# Antibody substitutions against an Actinomycetes thioesterase domain-containing protein

The antibody Fv covers the N-terminal region of a thioesterase domain-containing protein from Actinomycetes, along with a neighbouring helix and loop. This surface offers a tryptophan near the terminus, a stretch rich in charged residues, and a hydrophobic patch shared by strand and helix.

Target sequence: MWADDRASRDLGMEATTVEVDHAVVRMTVTDSMVNGHAIAHGGFIFTLADSAFALACNSRGQLTVAAGADVAFVTSARLGDVLVADARQRTTYGRSGITDVTVTRESDGAVVAEFRGRSRSLPPR

Starting Fv: VH: EVQLVQSGAEVKKPGSSVKVSCKASGGAFNLYAFSWVRQAPGQGLEWMGGIIYLYGTTNYAQKFQGRVTITADESTSTAYMELSSLRSEDTAVYYCARSVLLFGPTDFKSWGQGTLVTVSS VL: NFMLTQPHSVSESPGKTVTISCTRSSGSIGRDSAYWYQQRPGSAPTTVIYRDNKRPSGVPDRFSGSIDSSSNSASLTISGLKTEDEADYYCQSYDDSLDAVVFGGGTKLTVL

The predicted pose of the binder on its target:
Amino acid sequence: MWADDRASRDLGMEATTVEVDHAVVRMTVTDSMVNGHAIAHGGFIFTLADSAFALACNSRGQLTVAAGADVAFVTSARLGDVLVADARQRTTYGRSGITDVTVTRESDGAVVAEFRGRSRSLPPR
Amino acid sequence: EVQLVQSGAEVKKPGSSVKVSCKASGGAFNLYAFSWVRQAPGQGLEWMGGIIYLYGTTNYAQKFQGRVTITADESTSTAYMELSSLRSEDTAVYYCARSVLLFGPTDFKSWGQGTLVTVSS
Amino acid sequence: NFMLTQPHSVSESPGKTVTISCTRSSGSIGRDSAYWYQQRPGSAPTTVIYRDNKRPSGVPDRFSGSIDSSSNSASLTISGLKTEDEADYYCQSYDDSLDAVVFGGGTKLTVL
């Protein structure tokens, strides 16, 4: 598909680093992402981390999909926070890979979440 | 810093073909979509098509379908555009442009310097 | 399929503000995002606005973009005009029906 990714636009994600094994994605927490206490739902933080993970694990040219992930939510994020997901593919083994993503709040560097993704490359096309 | 460096100017005869290259540096080649945009003298920008190497897909503007072929070579980080059956109205500067695939293949983040192709008899 | 219509030319004095419009003939411009490119004579285009209203690093904050859904248009606004802003400006959007990128016809900005 050659259209802009409407989901990425609606969530306001922006890739600020796109390198082999390393991607950084930024997202501002908006009204649509928070509960009644202005705290971001963890699913949006997970989505941000997953997007950065996808960039990092696909960076080597083999189409690669998520096989599983763990996330630990360390600090809450609030309306207006700018979240930075720094994804780094740590290792590959066969068709599998492991990528770590640290999500921080830009204003003070606080760790919001730690994420580990397992990936699996698809057969060559 | 991401740079796109294109091959040099070419002079071609009607009926022949031209293949323009666009070498990318910086970033991860496979995470980008590459588009080709041309500009005839005194005219505006016209999208010709593009390639998403990771997915193995190409997309061509209807006007150029059947005459344009866009390819990429990951090992050299180079995208190519070949236009066949050249006519005088194909005289233009041909630009490559790059976008981040995951967030939108039409968000052109960087542009090559352009390649002048002159078609004359 | 649709067209993106821009004025052919605009002019304004240094220090003033100019707005360049980009009207989409069908479909919703707000759905498909709008992009703006600056092209100085003899040079490749460069991006000045992406995703409606965002500026790439290095683009001055006097450049701004907006969407007006009621007129189905995007606008590029340049405040504090400088002589180096004299260029051609192109808007861009995407045609879902043709699966193709569409550029506006371009606007020549003259800074007098």
């Amino acid at each position: 598909m050659w259209a802009d990714d409407r989901a990425s636009r609606d969530l306001g994600m922006e890739a600020t680093t796109v390198e082999v094994d390393h991607a950084v994605v930024r997202m501002t927490v908006t009204d649509s992402m928070v509960n009644g206490h202005a705290i971001a739902h963890g699913g949006f933080i997970f989505t941000l981390a997953d997007s950065a993970f996808a960039l990092a694990c696909n960076s080597r040219g083999q189409l690669t999909v998520a096989a599983g992930a763990d996330v630990a939510f360390v600090t809450s994020a609030r309306l207006g926070d700018v979240l930075v997901a720094d994804a780094r593919q740590r290792t590959t083994y066969g068709r599998s890979g492991i990528t770590d993503v640290t999500v921080t709040r830009e204003s003070d560097g606080a760790v919001v979440a730690e994420f580990r993704g397992r990936s699996r490359s698809l057969p060559p096309r | 810093e991401v740079q796109l460096v294109q091959s040099g100017a070419e002079v071609k005869k009607p009926g022949s073909s031209v293949k323009v290259s666009c070498k990318a540096s910086g970033g991860a080649f496979n995470l980008y979509a590459f588009s080709w945009v041309r500009q005839a003298p005194g005219q505006g920008l016209e999208w010709m098509g593009g390639i998403i190497y990771l997915y193995g897909t190409t997309n061509y503007a209807q006007k150029f379908q059947g005459r344009v072929t866009i390819t990429a070579d990951e090992s050299t980080s180079t995208a190519y555009m070949e236009l066949s059956s050249l006519r005088s109205e194909d005289t233009a500067v041909y630009y490559c442009a790059r976008s981040v695939l995951l967030f939108g293949p039409t968000d052109f983040k960087s542009w090559g310097q352009g390649t002048l192709v002159t078609v004359s008899s | 399929n649709f067209m993106l219509t821009q004025p052919h030319s605009v002019s304004e004095s240094p220090g003033k503000t100019v707005t360049i419009s980009c009207t989409r003939s069908s479909g919703s411009i707000g759905r498909d995002s709008a992009y703006w490119y600056q092209q100085r004579p003899g040079s490749a285009p460069t991006t000045v606005i992406y995703r409606d209203n965002k500026r790439p690093s290095g683009v001055p904050d006097r450049f701004s973009g907006s969407i007006d859904s009621s007129s189905n248009s995007a606008s590029l606004t340049i405040s504090g005009l400088k002589t180096e802003d004299e260029a051609d400006y192109y808007c861009q959007s995407y045609d879902d029906s043709l699966d193709a990128v569409v550029f506006g016809g371009g606007t020549k900005l003259t800074v007098l």

All structures and binding effects here are computed predictions, with no experiments behind them. Numbering is sequential along each chain rather than following an antibody scheme. Antibody residues are marked heavy-chain or light-chain, and unmarked numbered residues belong to the target.

## Design 1: heavy-chain T106S

Heavy-chain Thr106, in CDR-H3, hydrogen-bonds to Asp4. With serine, the design outperforms the start in silico, and the substitution is kept.

The serine has no steady target contact, but heavy-chain Pro105 now rests against Asp4 and light-chain Asp96 forms a salt bridge with Arg6. Removing the methyl group may let the neighbouring loops settle more favourably.

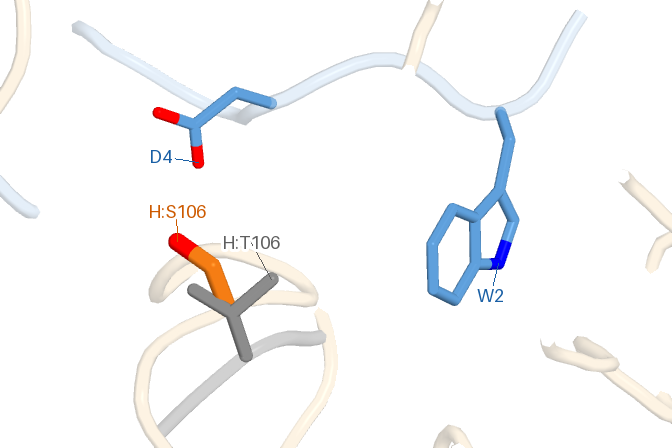
Heavy-chain T106S near Trp2 and Asp4, with the old side chain gray, the new one orange and target residues blue. Each close-up shows one of several predicted models, with close polar atoms joined by dashes; some don't hold up in repeat predictions, and the text doesn't count them.

## Design 2: heavy-chain N59Y, light-chain D32Y

Heavy-chain Asn59 in CDR-H2 lies against Trp2, and light-chain Asp32 in CDR-L1 forms a salt bridge with Arg6. The predicted effect is strongly negative, so Design 1 stands.

The heavy-chain tyrosine contacts Met1 and Trp2, while the light-chain tyrosine exchanges the salt bridge for contact with Ala3. Crowding at the terminus or the lost charge pair could be responsible.

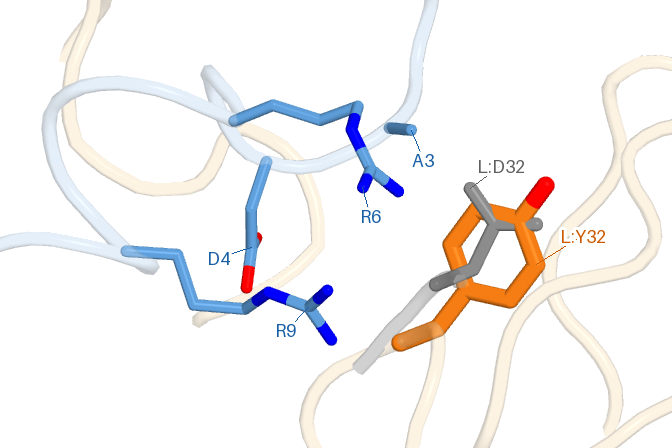
Light-chain D32Y with Ala3, Asp4, Arg6 and Arg9.

## Design 3: heavy-chain Y55S, V100L and K109Q

Heavy-chain Tyr55 in CDR-H2 contacts Leu63. In CDR-H3, heavy-chain Val100 touches Val18 and heavy-chain Lys109 grazes Glu14. By the model, this design is more likely to bind than Design 1, and all three substitutions carry forward.

The leucine reaches both Val18 and Leu55, the serine makes only glancing contacts, and the glutamine has no steady partner. Better filling of the hydrophobic patch is a plausible reason, although no substitution is tested alone.

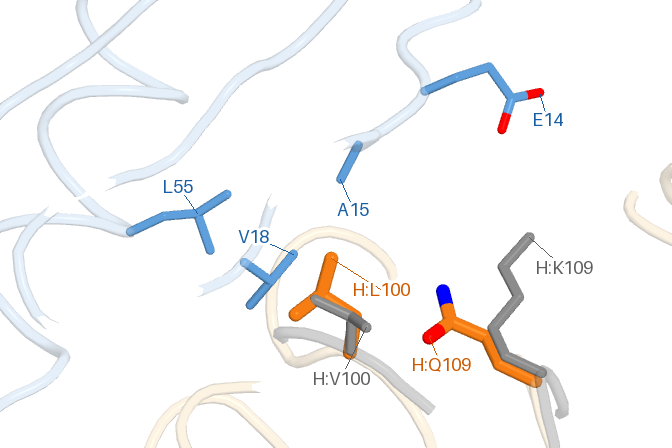
Heavy-chain V100L and K109Q with Glu14, Ala15, Val18 and Leu55.

## Design 4: light-chain G30P and D32Y

In CDR-L1, light-chain Gly30 has no lasting target contact, and light-chain Asp32 pairs with Arg6. The combination is predicted to be advantageous, giving the best design so far.

The proline rests on Arg6. The tyrosine lies against Arg9 and Asp10, with a backbone hydrogen bond to the former and a hydrogen bond to the latter. Light-chain Arg31 gains a salt bridge with Asp10. Since D32Y also appears in Design 2, its value may depend on its partners, with proline perhaps stiffening the loop in a suitable shape.

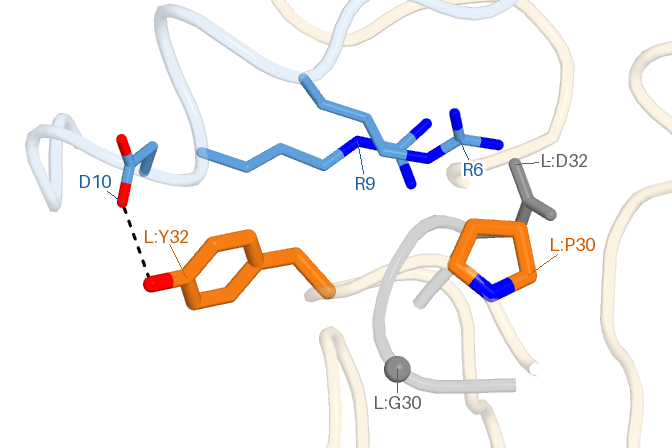
Light-chain G30P and D32Y with Arg6, Arg9 and Asp10, the old binder overlaid on the new pose.

## Design 5: light-chain Y94I and D99G

In CDR-L3, light-chain Tyr94 lies against Asp4, and light-chain Asp99 makes a backbone hydrogen bond to Trp2. This design underperforms Design 4 in silico by a wide margin and is dropped.

Both replacements only brush those partners, and heavy-chain Ser106 loses the hydrogen bonds it has by now formed with Asp4 and Arg9. CDR-L3 may help position CDR-H3.

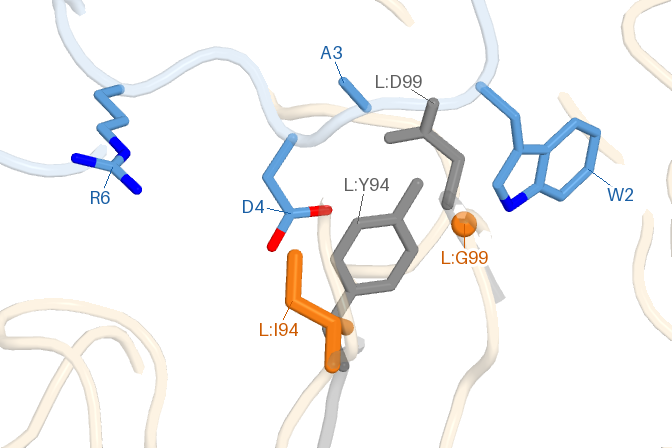
Light-chain Y94I and D99G with Trp2, Ala3, Asp4 and Arg6.

## Design 6: light-chain Y94G

Here only light-chain Tyr94 changes, losing the ring that meets Asp4. The substitution is predicted to be severely damaging and is not kept.

Glycine holds no steady contact, the pose shifts, and heavy-chain Trp47 and heavy-chain Ile52 leave Trp2. The tyrosine appears to brace the site that receives the target's N-terminus.

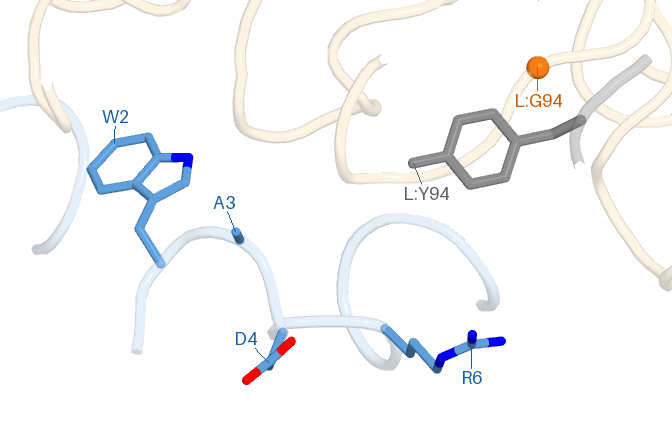
Light-chain Y94G with Trp2, Ala3, Asp4 and Arg6.

## Design 7: heavy-chain G104K

Heavy-chain Gly104 in CDR-H3 lightly touches Ala3, Asp4, Asp5 and Arg9. Lysine makes binding far less likely, by the model, and Design 4 stays.

The new positive charge sits near Arg9. Heavy-chain Phe103 loses its backbone hydrogen bond to Arg9, and heavy-chain Ser106 its bonds to Asp4. Repulsion and added bulk probably both contribute.

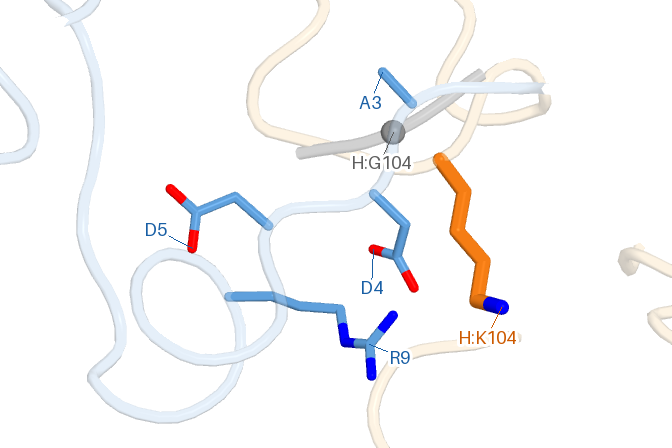
Heavy-chain G104K with Ala3, Asp4, Asp5 and Arg9.

## Design 8: light-chain P30E

Light-chain Pro30 rests on Arg6. The predicted effect of glutamate is negative, so proline remains.

Despite its complementary charge, glutamate hardly reaches Arg6. Light-chain Arg31 loses its salt bridge with Asp10, and light-chain Tyr32 its backbone bond to Arg9. Loop shape seems to matter more than charge at this position.

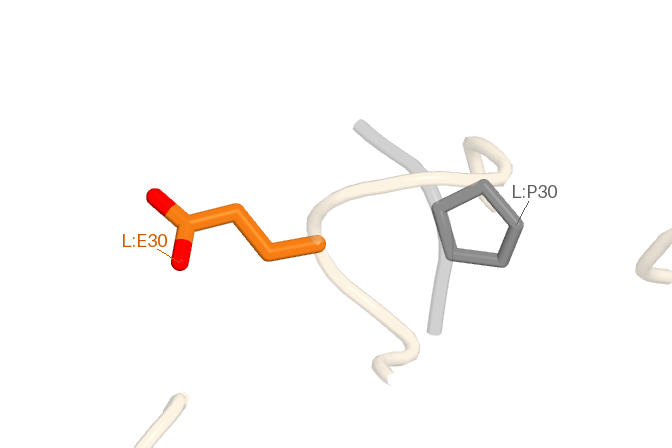
Light-chain P30E, the old binder overlaid on the new pose, with no target residue near enough to draw.

## Design 9: heavy-chain L54F and T57Y, light-chain R31H

In CDR-H2, heavy-chain Leu54 nestles against Asn58, Gly61, Gln62 and Leu63, while heavy-chain Thr57 touches Met1 and Trp2. Light-chain Arg31 makes a backbone hydrogen bond to Arg6 and pairs with Asp10. Together the substitutions are predicted to be highly damaging, and none is kept.

Phenylalanine retains only Leu63, tyrosine keeps the threonine's partners, and histidine loses the salt bridge. Poorer shape matching and lost charge pairing are both possible causes.

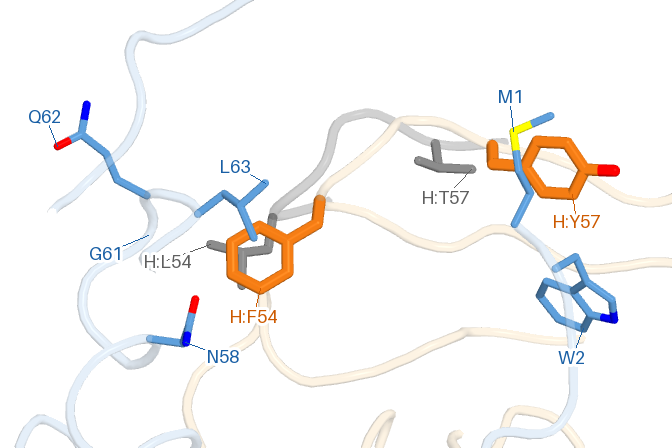
Heavy-chain L54F and T57Y with Met1, Trp2, Asn58, Gly61, Gln62 and Leu63.

## Design 10: heavy-chain L54F, light-chain Y35W and D99N

Heavy-chain Leu54 contacts Asn58 and the Gly61 to Leu63 loop. Light-chain Tyr35 in CDR-L1 hydrogen-bonds to Arg9, and light-chain Asp99 makes a backbone bond to Trp2. In silico, the design greatly underperforms the best design so far and is set aside.

Asparagine preserves the Trp2 bond, but tryptophan only skims Asp4 and Arg9. Phenylalanine again keeps just Leu63, suggesting that a flat ring fits this corner less well than leucine, though it is never tested alone.

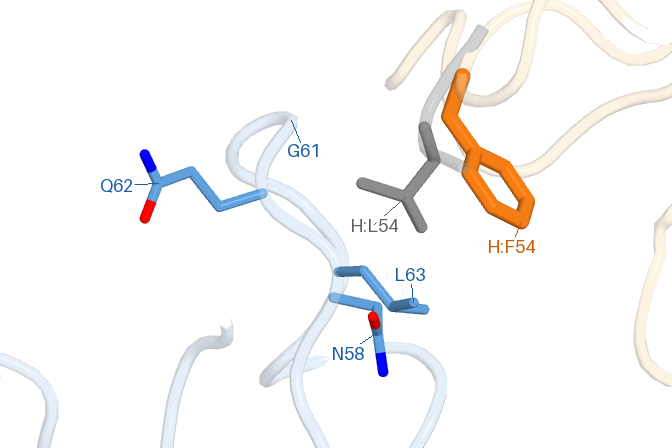
Heavy-chain L54F with Asn58, Gly61, Gln62 and Leu63.

## Design 11: heavy-chain L31H, light-chain S33R

Heavy-chain Leu31 in CDR-H1 sits among Val18, Leu55, Asn58 and Ser59. Light-chain Ser33 in CDR-L1 grazes Arg6 and Arg9. The model finds this design much less likely to bind, and it is discarded.

No reliable pose emerges, so contacts cannot explain the result. Chemically, histidine brings polarity to a hydrophobic patch, and arginine adds positive charge near other arginines.

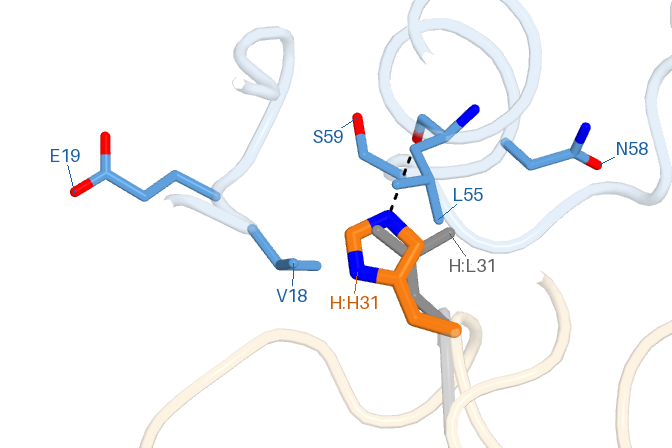
Heavy-chain L31H with Val18, Glu19, Leu55, Asn58 and Ser59.

## Design 12: heavy-chain S55Y and S106T

Both substitutions restore starting residues. Heavy-chain Ser55 brushes Met1, Leu63 and Arg125, while heavy-chain Ser106 hydrogen-bonds to Asp4 and Arg9. The predicted effect is sharply negative, and both serines stay.

Tyrosine regains Leu63, but threonine keeps only a faint contact with Arg9. Those lost hydrogen bonds may matter, in keeping with the preference for serine in Design 1.

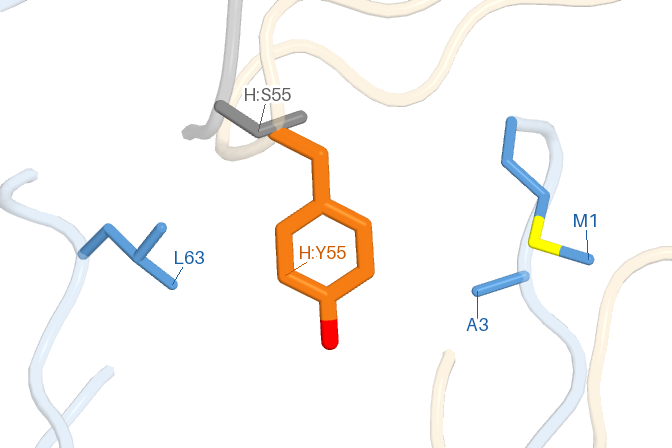
Heavy-chain S55Y with Met1, Ala3 and Leu63.

## Design 13: heavy-chain L100W and F103Y

Heavy-chain Leu100 contacts Val18 and Leu55. Heavy-chain Phe103 lies against Ser8, Arg9, Met13 and Glu14, with a backbone bond to Arg9. Enlarging both is predicted to be very damaging, leaving Design 4 in place.

Tryptophan contacts Ala15, Thr16 and Val18 but misses Leu55. Tyrosine leaves Met13 and bonds backbone to backbone with Asp5. Heavy-chain Ala28 in CDR-H1 also loses Val18, Glu19 and Val20, so the extra bulk may pry that loop away.

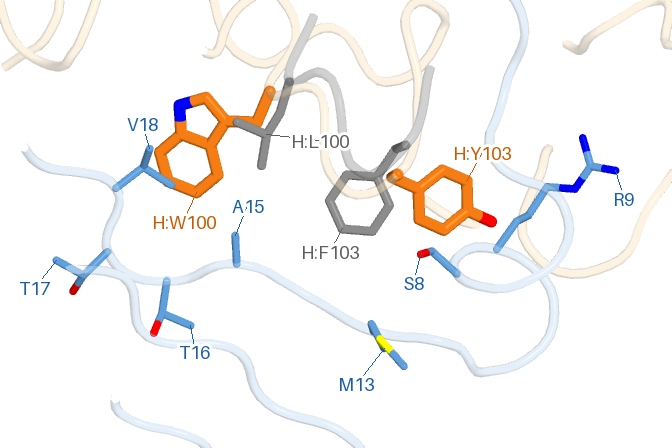
Heavy-chain L100W and F103Y with Ser8, Arg9, Met13 and Ala15 through Val18.

## Design 14: heavy-chain S55Y and D107S, light-chain P30G

Heavy-chain Ser55 skims Met1, Leu63 and Arg125, heavy-chain Asp107 in CDR-H3 grazes Arg9, and light-chain Pro30 meets Arg6. The design substantially underperforms in silico and is not carried forward.

Tyrosine contacts Leu63 and makes a backbone bond to Arg125, serine brushes Asp4, and glycine gives up Arg6. Heavy-chain Thr57 loses Met1 and Trp2. A looser CDR-L1 or a displaced CDR-H2 could contribute, but the effects cannot be separated.

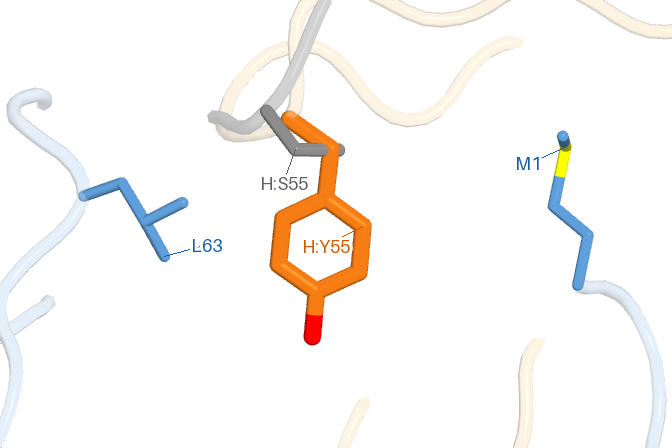
Heavy-chain S55Y with Met1 and Leu63.

## Design 15: heavy-chain L102Q, light-chain Y32H and R51Y

Heavy-chain Leu102 in CDR-H3 contacts Ser8, Val25 and Leu55, and light-chain Tyr32 engages Arg9 and Asp10. Light-chain Arg51 in CDR-L2 lies against Arg9, bonds to the Met13 backbone and pairs with Glu14. Binding becomes far less likely, by the model, and all three substitutions are dropped.

The pose is too uncertain to interpret. Losing a hydrophobic anchor and a salt bridge together is a plausible cause.

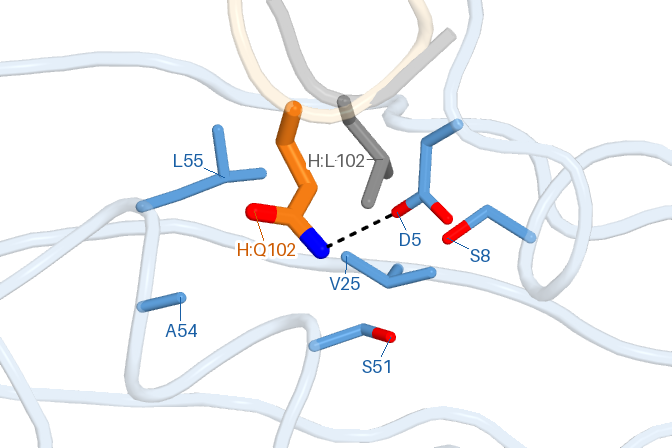
Heavy-chain L102Q with Ser8, Val25, Ser51 and Leu55.

## Design 16: heavy-chain D107W

Heavy-chain Asp107 makes only slight contact with Arg9. Tryptophan has a large negative predicted effect and is not kept.

The model cannot place this antibody with confidence, so contacts offer no explanation. The aspartate may support the loop's shape or offset nearby positive charge, or the indole may simply not fit.

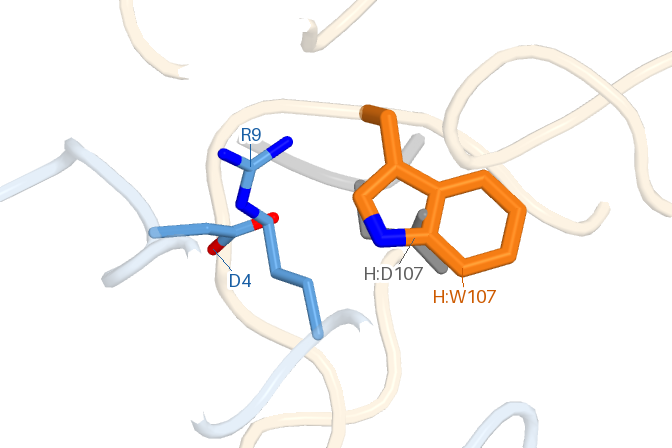
Heavy-chain D107W with Asp4 and Arg9.

## The final design and what the predictions favor

Design 4 is the overall best, with a confidently predicted interface, and it far outperforms the start in silico. It carries heavy-chain Y55S, V100L, T106S and K109Q, and light-chain G30P and D32Y.

Final Fv: VH: EVQLVQSGAEVKKPGSSVKVSCKASGGAFNLYAFSWVRQAPGQGLEWMGGIIYLSGTTNYAQKFQGRVTITADESTSTAYMELSSLRSEDTAVYYCARSLLLFGPSDFQSWGQGTLVTVSS VL: NFMLTQPHSVSESPGKTVTISCTRSSGSIPRYSAYWYQQRPGSAPTTVIYRDNKRPSGVPDRFSGSIDSSSNSASLTISGLKTEDEADYYCQSYDDSLDAVVFGGGTKLTVL

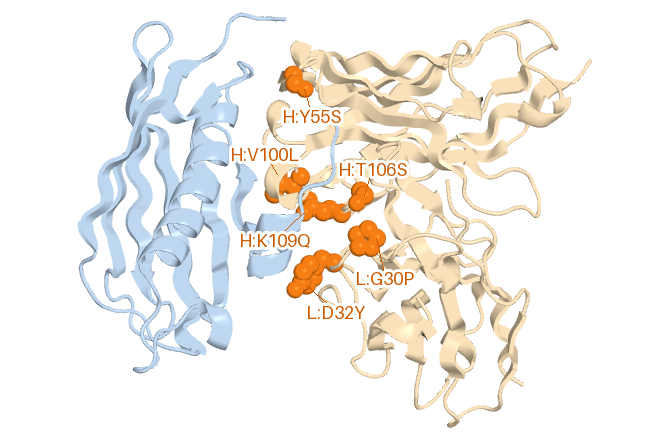
The final complex, with the target pale blue, the antibody pale orange and side chains that differ from the start as orange spheres.

Over Val18, Val25, Leu55 and the loop ending at Leu63, the predictions favor leucines at heavy-chain positions 31, 54, 100 and 102, with heavy-chain Phe103 beside Met13. That evidence comes from combined substitutions. Near Trp2 and Asp4, single substitutions support an aromatic light-chain Tyr94 and the small heavy-chain Gly104 and heavy-chain Ser106.

Along the charged helix, the predictions favor a rigid light-chain Pro30, accompanied by a hydrogen-bonding light-chain Tyr32. The best model also pairs charges: light-chain Arg31 with Asp10, light-chain Arg51 with Glu14, and light-chain Asp96 with Arg6. The predictions argue against aromatic or polar replacements for the leucines, added positive charge beside Arg9, and bulky residues at heavy-chain positions 104 and 107, however little those positions seem to touch.